The target was the copper(I)-binding protein from Hyphomicrobiales.

Target sequence: MIDRRSLLAAPALLVTVPAFAHSYRHGDLMIGHAWCLPSEGATTRAFMPLAVVQDQPDALVSARTEAAEAVEFRPVAGGPAAPRWDIVPRRPIGMRSDGPHLLLTGLKRPLKVRDRFPLTLVFQRNGAKEVEVWVERAPYST

Starting binder: QPFSVEDLIDIDFSDFQLYDFKQMFSHYLEELAEQGKLSKKVYERIVEELKKRGKISDEIYESLKYDGDFFDDFWKSVKQ

Every structure and effect described here comes from a computed model of the interface, not from measurement.

The first candidate, F13Y+Y28W, reduced predicted binding relative to the starting design. The binder's loop residue F13 had rested on target P92, whereas tyrosine found no steady partner. In helix 2, position 28 moved from target M30 to V53 as the pose shifted. Two hydrophobic contacts were thus disturbed together, and neither mutation could be blamed alone.

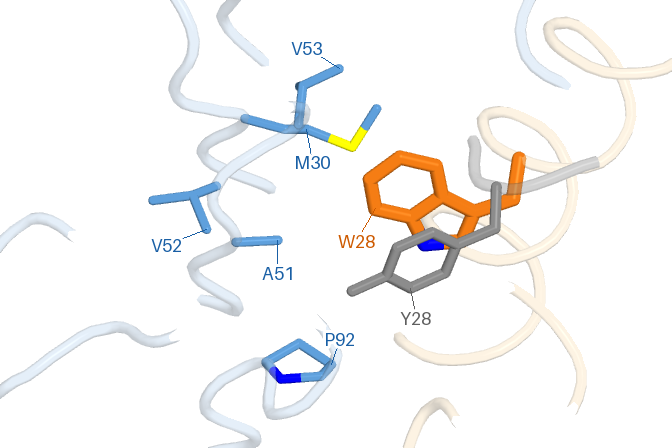
Y28W near target M30, V53 and P92, with the old side chain gray, the new one orange and target residues blue. Throughout, dashed lines are the polar contacts of just the one model drawn; only those that persist from model to model count as bonds in the text.

Y28M left predicted binding unchanged, so the starting design remained the incumbent. Methionine lay against target M30 as tyrosine had, suggesting that this contact did not require a ring. The binder shifted, with its D10 replacing D7 against target R90 and its Q23 losing a hydrogen bond to target H33.

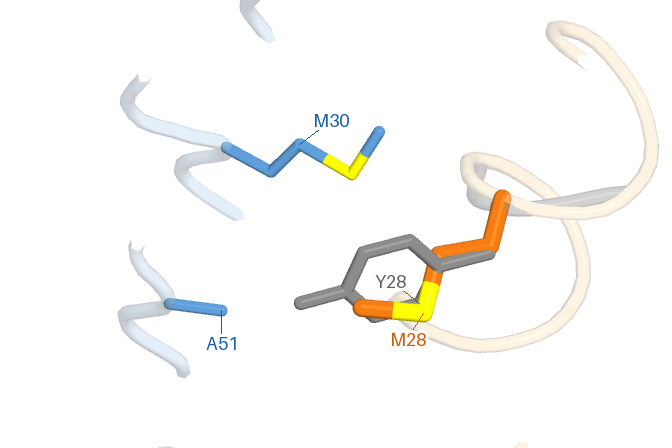
Y28M beside target M30 and A51, with the old binder superimposed on the new pose.

With Y28Q, the predicted effect was strongly negative. Glutamine still reached target M30, but the pose moved, separating binder D20 from target P49 and breaking the hydrogen bond from binder Q23 to target Y140. Since the similarly sized methionine had been tolerated, the likely problem was a polar amide on a hydrophobic patch.

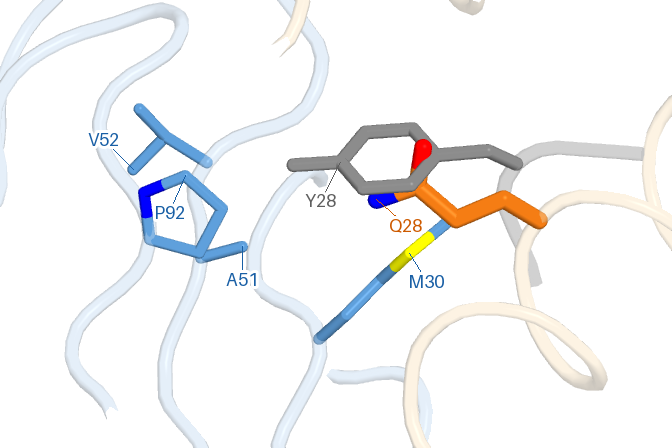
Y28Q with target M30, A51, V52 and P92.

Q17P made no appreciable difference to predicted binding. The binder's loop glutamine had only grazed target M95, R96 and P139, while proline settled against R96. The loop apparently accommodated the more rigid residue without profiting from it.

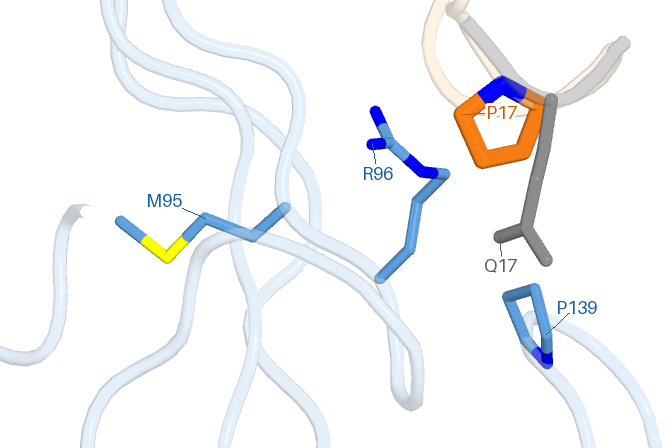
Q17P near target M95, R96 and P139.

For F16H+E30N, the predicted effect was neutral. The binder's F16 had spread across the target loop at P92, I93 and G94; histidine kept only P92, but hydrogen-bonded to its backbone. In helix 2, N30 met target F20, where glutamate had had no stable contact. In the shifted pose, these gains may have offset the lost packing.

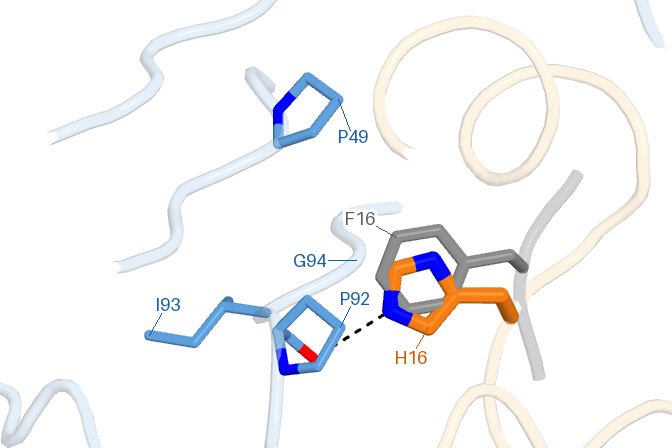
F16H with target P49, P92, I93 and G94.

Predicted binding was unchanged by K76Y. Neither side chain at this position in binder helix 5 engaged the target consistently. A hydrogen bond between binder H27 and target S23 disappeared at no evident cost.

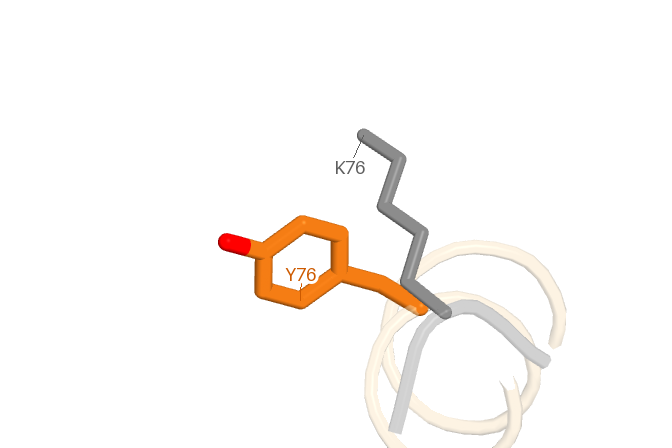
K76Y, with the old binder overlaid on the new pose and no target residue near enough to draw.

The candidate F3A+Q23T was expected to be a weaker binder. Position 3 only brushed target V53 before and after. Q23 in binder helix 2, however, had fitted against target F20, G32 and H33, hydrogen-bonding to the H33 backbone and to Y140. Threonine merely skimmed target F20 and S23. Its shorter reach is the more plausible cause, although it was not tested alone.

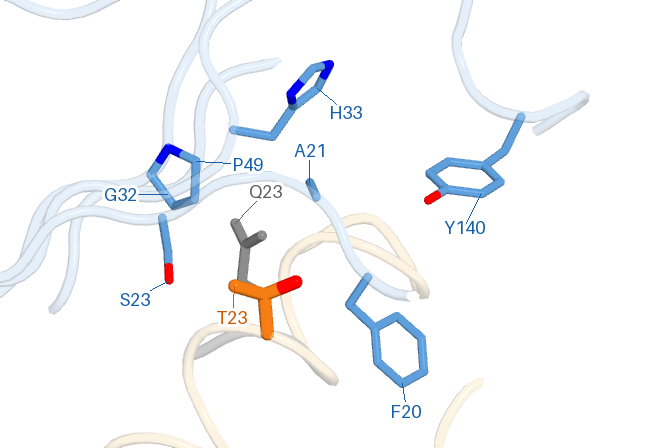
Q23T among target F20, S23, G32, H33 and Y140.

Y19R improved predicted binding and became the incumbent. The tyrosine in binder helix 2 had leaned on target Y140; arginine instead lay against H33 and formed a salt bridge with E136. The pose shifted, and binder Q23 gave up its hydrogen bond to target Y140. Pairing a long cationic side chain with a target carboxylate probably outweighed those losses.

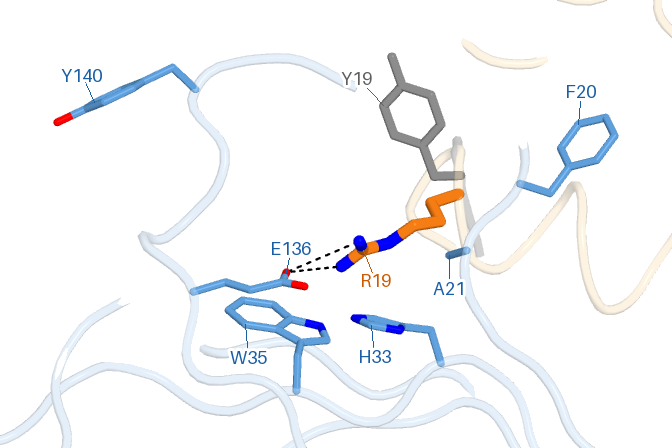
Y19R with target H33, W35, E136 and Y140.

On this new background, D15E+D20L sharply reduced predicted binding. The binder's D15 had made a backbone hydrogen bond to target R96, and D20 in helix 2 had sat against target P49. The mutant could not be placed reliably on the target, so there were no new contacts to explain the loss.

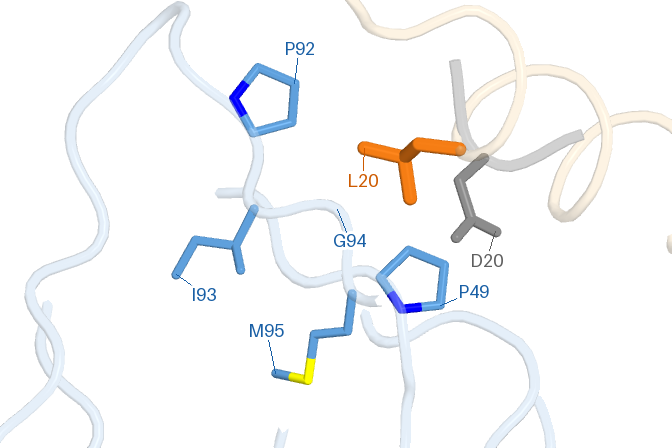
D20L with target P49, P92 and M95.

The predicted effect of F13E+E31F was negative. Glutamate at binder position 13 lost the contact with target P92. Phenylalanine at 31, in helix 2, touched target V53 and Q54 but could not replace the salt bridge to R25. The binder also shifted, taking its Y28 off target M30. Either the lost ring or the lost charge pair could have been responsible.

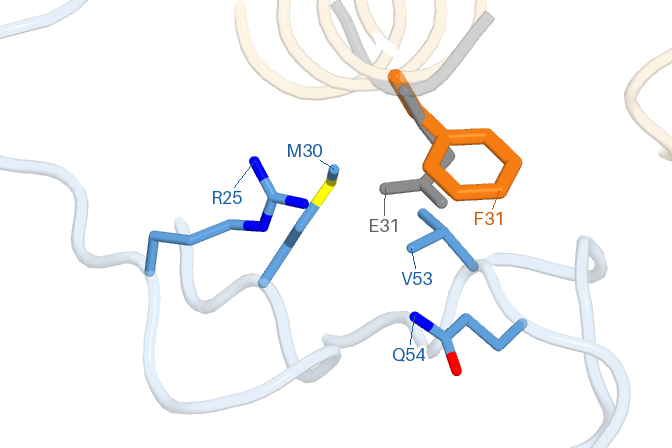
E31F near target R25, V53 and Q54, with the old binder superimposed on the new pose.

D15E alone left predicted binding where it was. The loop's backbone hydrogen bond to target R96 survived the longer side chain. This pointed to D20L as the likely source of the damage when the two mutations were combined.

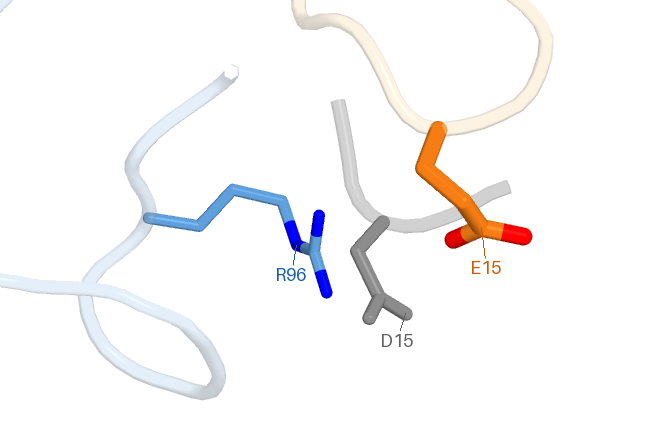
D15E beside target R96.

D20I was expected to give a much weaker binder. Isoleucine still touched target P49, but the pose changed: binder R19 came away from target H33, while binder M24 gained target A51. These contacts do not fully explain so large a loss. Together with D20L, the result suggested that this helix position suited a small, charged side chain better than a branched hydrophobic one.

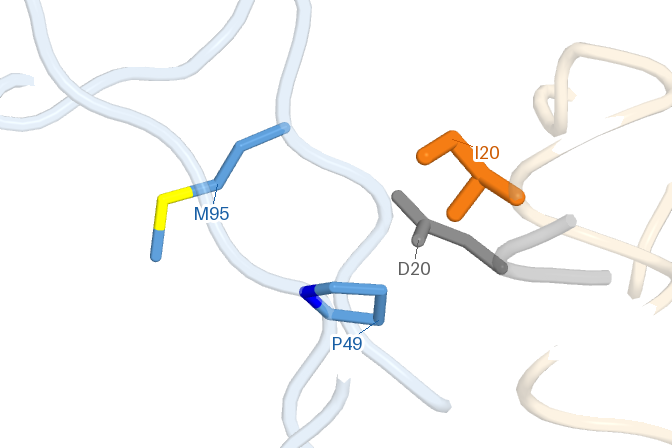
D20I with target P49 and M95.

M24I+H27Q had a neutral predicted effect. Both positions lie in binder helix 2. Isoleucine preserved methionine's contacts with target M30 and P49 and added A51, consistent with one hydrophobic residue standing in for another. Glutamine kept target M30 but lost the contact that histidine made with R25 in the incumbent. The two changes may have been harmless or may have cancelled.

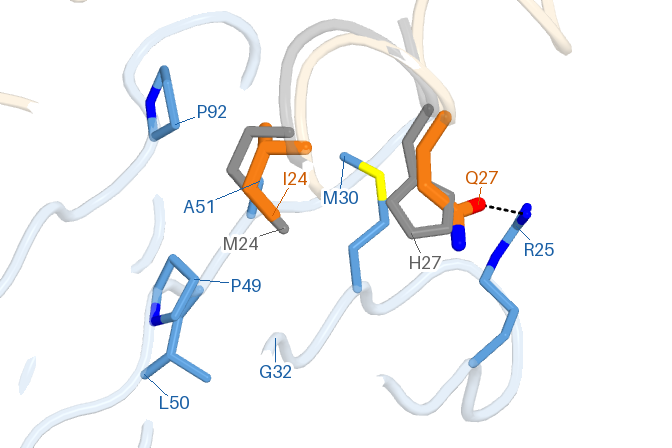
M24I+H27Q facing target R25, M30, P49 and A51.

With D15G+E59Y, predicted binding stayed about the same. Glycine maintained the backbone hydrogen bond to target R96. Tyrosine in binder helix 4 reached target T142, where glutamate had had no lasting partner, but this contact with the end of the target chain brought no evident benefit.

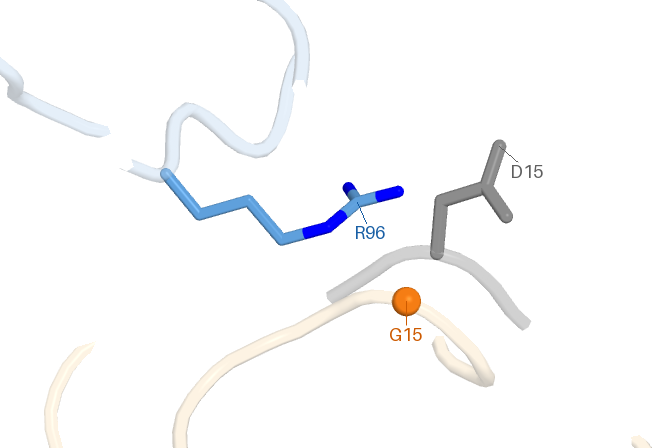
D15G, from the double mutant, beside target R96.

R19Y+H27V reduced predicted binding. Restoring tyrosine exchanged target H33 and the E136 salt bridge for Y140, undoing a mutation that had helped on its own. Valine, perhaps too short, lost histidine's contacts with target R25 and M30. The pose shifted too, breaking the hydrogen bond from binder Q23 to the target H33 backbone. The reversion probably contributed, while valine's share remained uncertain.

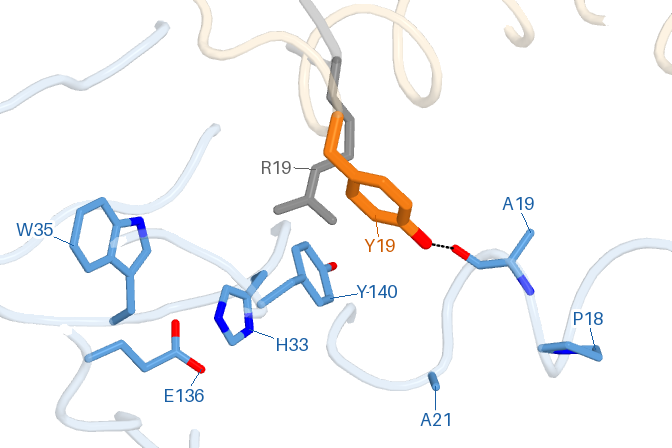
R19Y near target H33, E136 and Y140.

D15G by itself produced no real change in predicted binding. Aspartate, glutamate and glycine all supported the hydrogen bond to target R96, as one would expect of an interaction made through the binder's main chain.

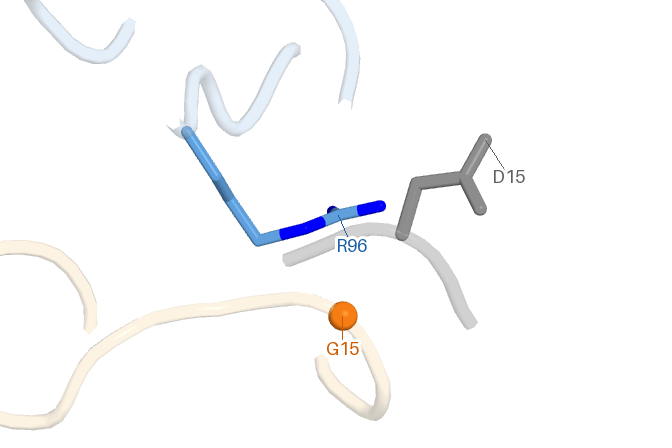
The single mutation D15G with target R96.

The candidate I11T+H27M was expected to be a stronger binder, and it became the incumbent, retaining R19. Threonine kept the binder loop's contacts with target R90 and P92. Methionine lay along target R25 and M30 as histidine had, and added contact with S23 and a backbone hydrogen bond to R25. Elsewhere, binder D10 formed a salt bridge with target R90 as binder D7 withdrew, binder F3 settled on target V53, and binder R19 left target H33. The flexible methionine may have fitted the target strand better, but neither mutation was tried separately.

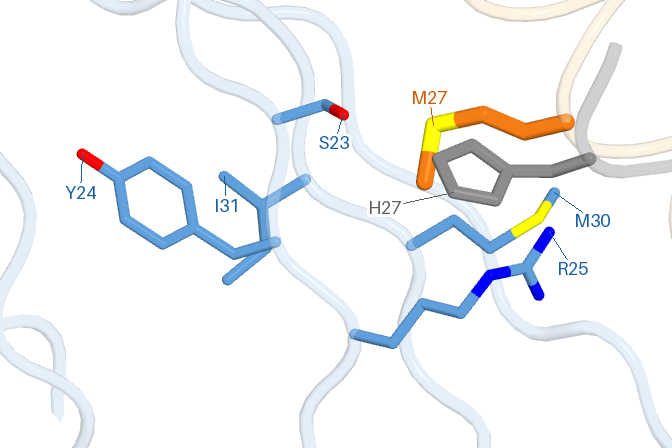
H27M against target S23, R25 and M30.

For F3Y+E31R, the predicted effect was negative, and the incumbent stood. Both new side chains still touched target V53, but arginine put a positive charge beside target R25, where glutamate had made a salt bridge. Binder M27 and E30 also lost their interactions with R25, although binder E34 gained a salt bridge to it. Charge repulsion is the likelier explanation, though a contribution from F3Y cannot be excluded.

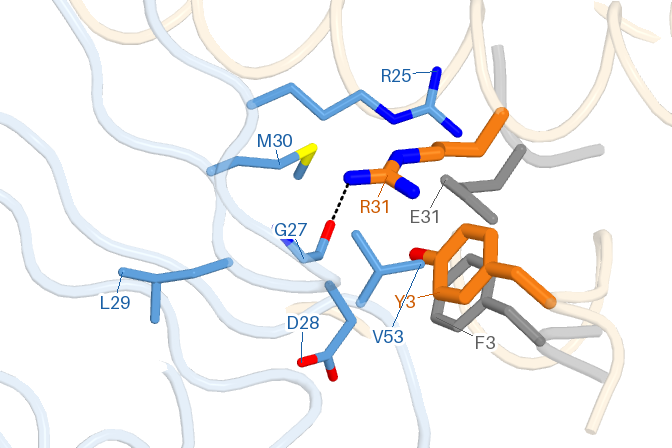
F3Y+E31R near target R25, M30 and V53.

The best design overall was therefore I11T+Y19R+H27M, with a confidently modelled interface and predicted binding greatly improved over the start.

Final binder: QPFSVEDLIDTDFSDFQLRDFKQMFSMYLEELAEQGKLSKKVYERIVEELKKRGKISDEIYESLKYDGDFFDDFWKSVKQ

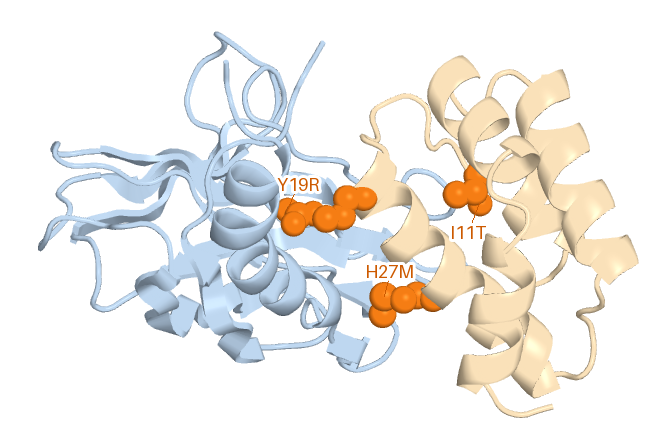
The final complex, with the target pale blue, the binder pale orange and side chains that differ from the start as orange spheres.

Against this target, the predictions favor a binder whose helix 2 offers a hydrophobic centre flanked by complementary charges. Binder M24, M27 and Y28 surrounded target M30, with M24 also covering target P49, L50 and A51. Methionine was tolerated at 28, as was isoleucine at 24 alongside H27Q. Around that centre, the favored binder residues are arginine at 19 to pair with target E136, glutamine at 23 to reach the target H33 backbone, and glutamate at 31, supported by E30, to pair with target R25. Before the helix, the predictions favor phenylalanine at 13 and a ring at 16 against target P92, with binder D10, T11 and the D12 backbone engaging target R90. Binder positions 15, 17, 59 and 76 accepted the mutations tried.

The predictions argue most strongly against replacing the binder's D20 with a branched hydrophobic residue or putting a polar amide at 28. Less certainly, because the evidence came from paired mutations, they also disfavor shortening Q23, making position 13 more polar, and removing or reversing the negative charge at 31.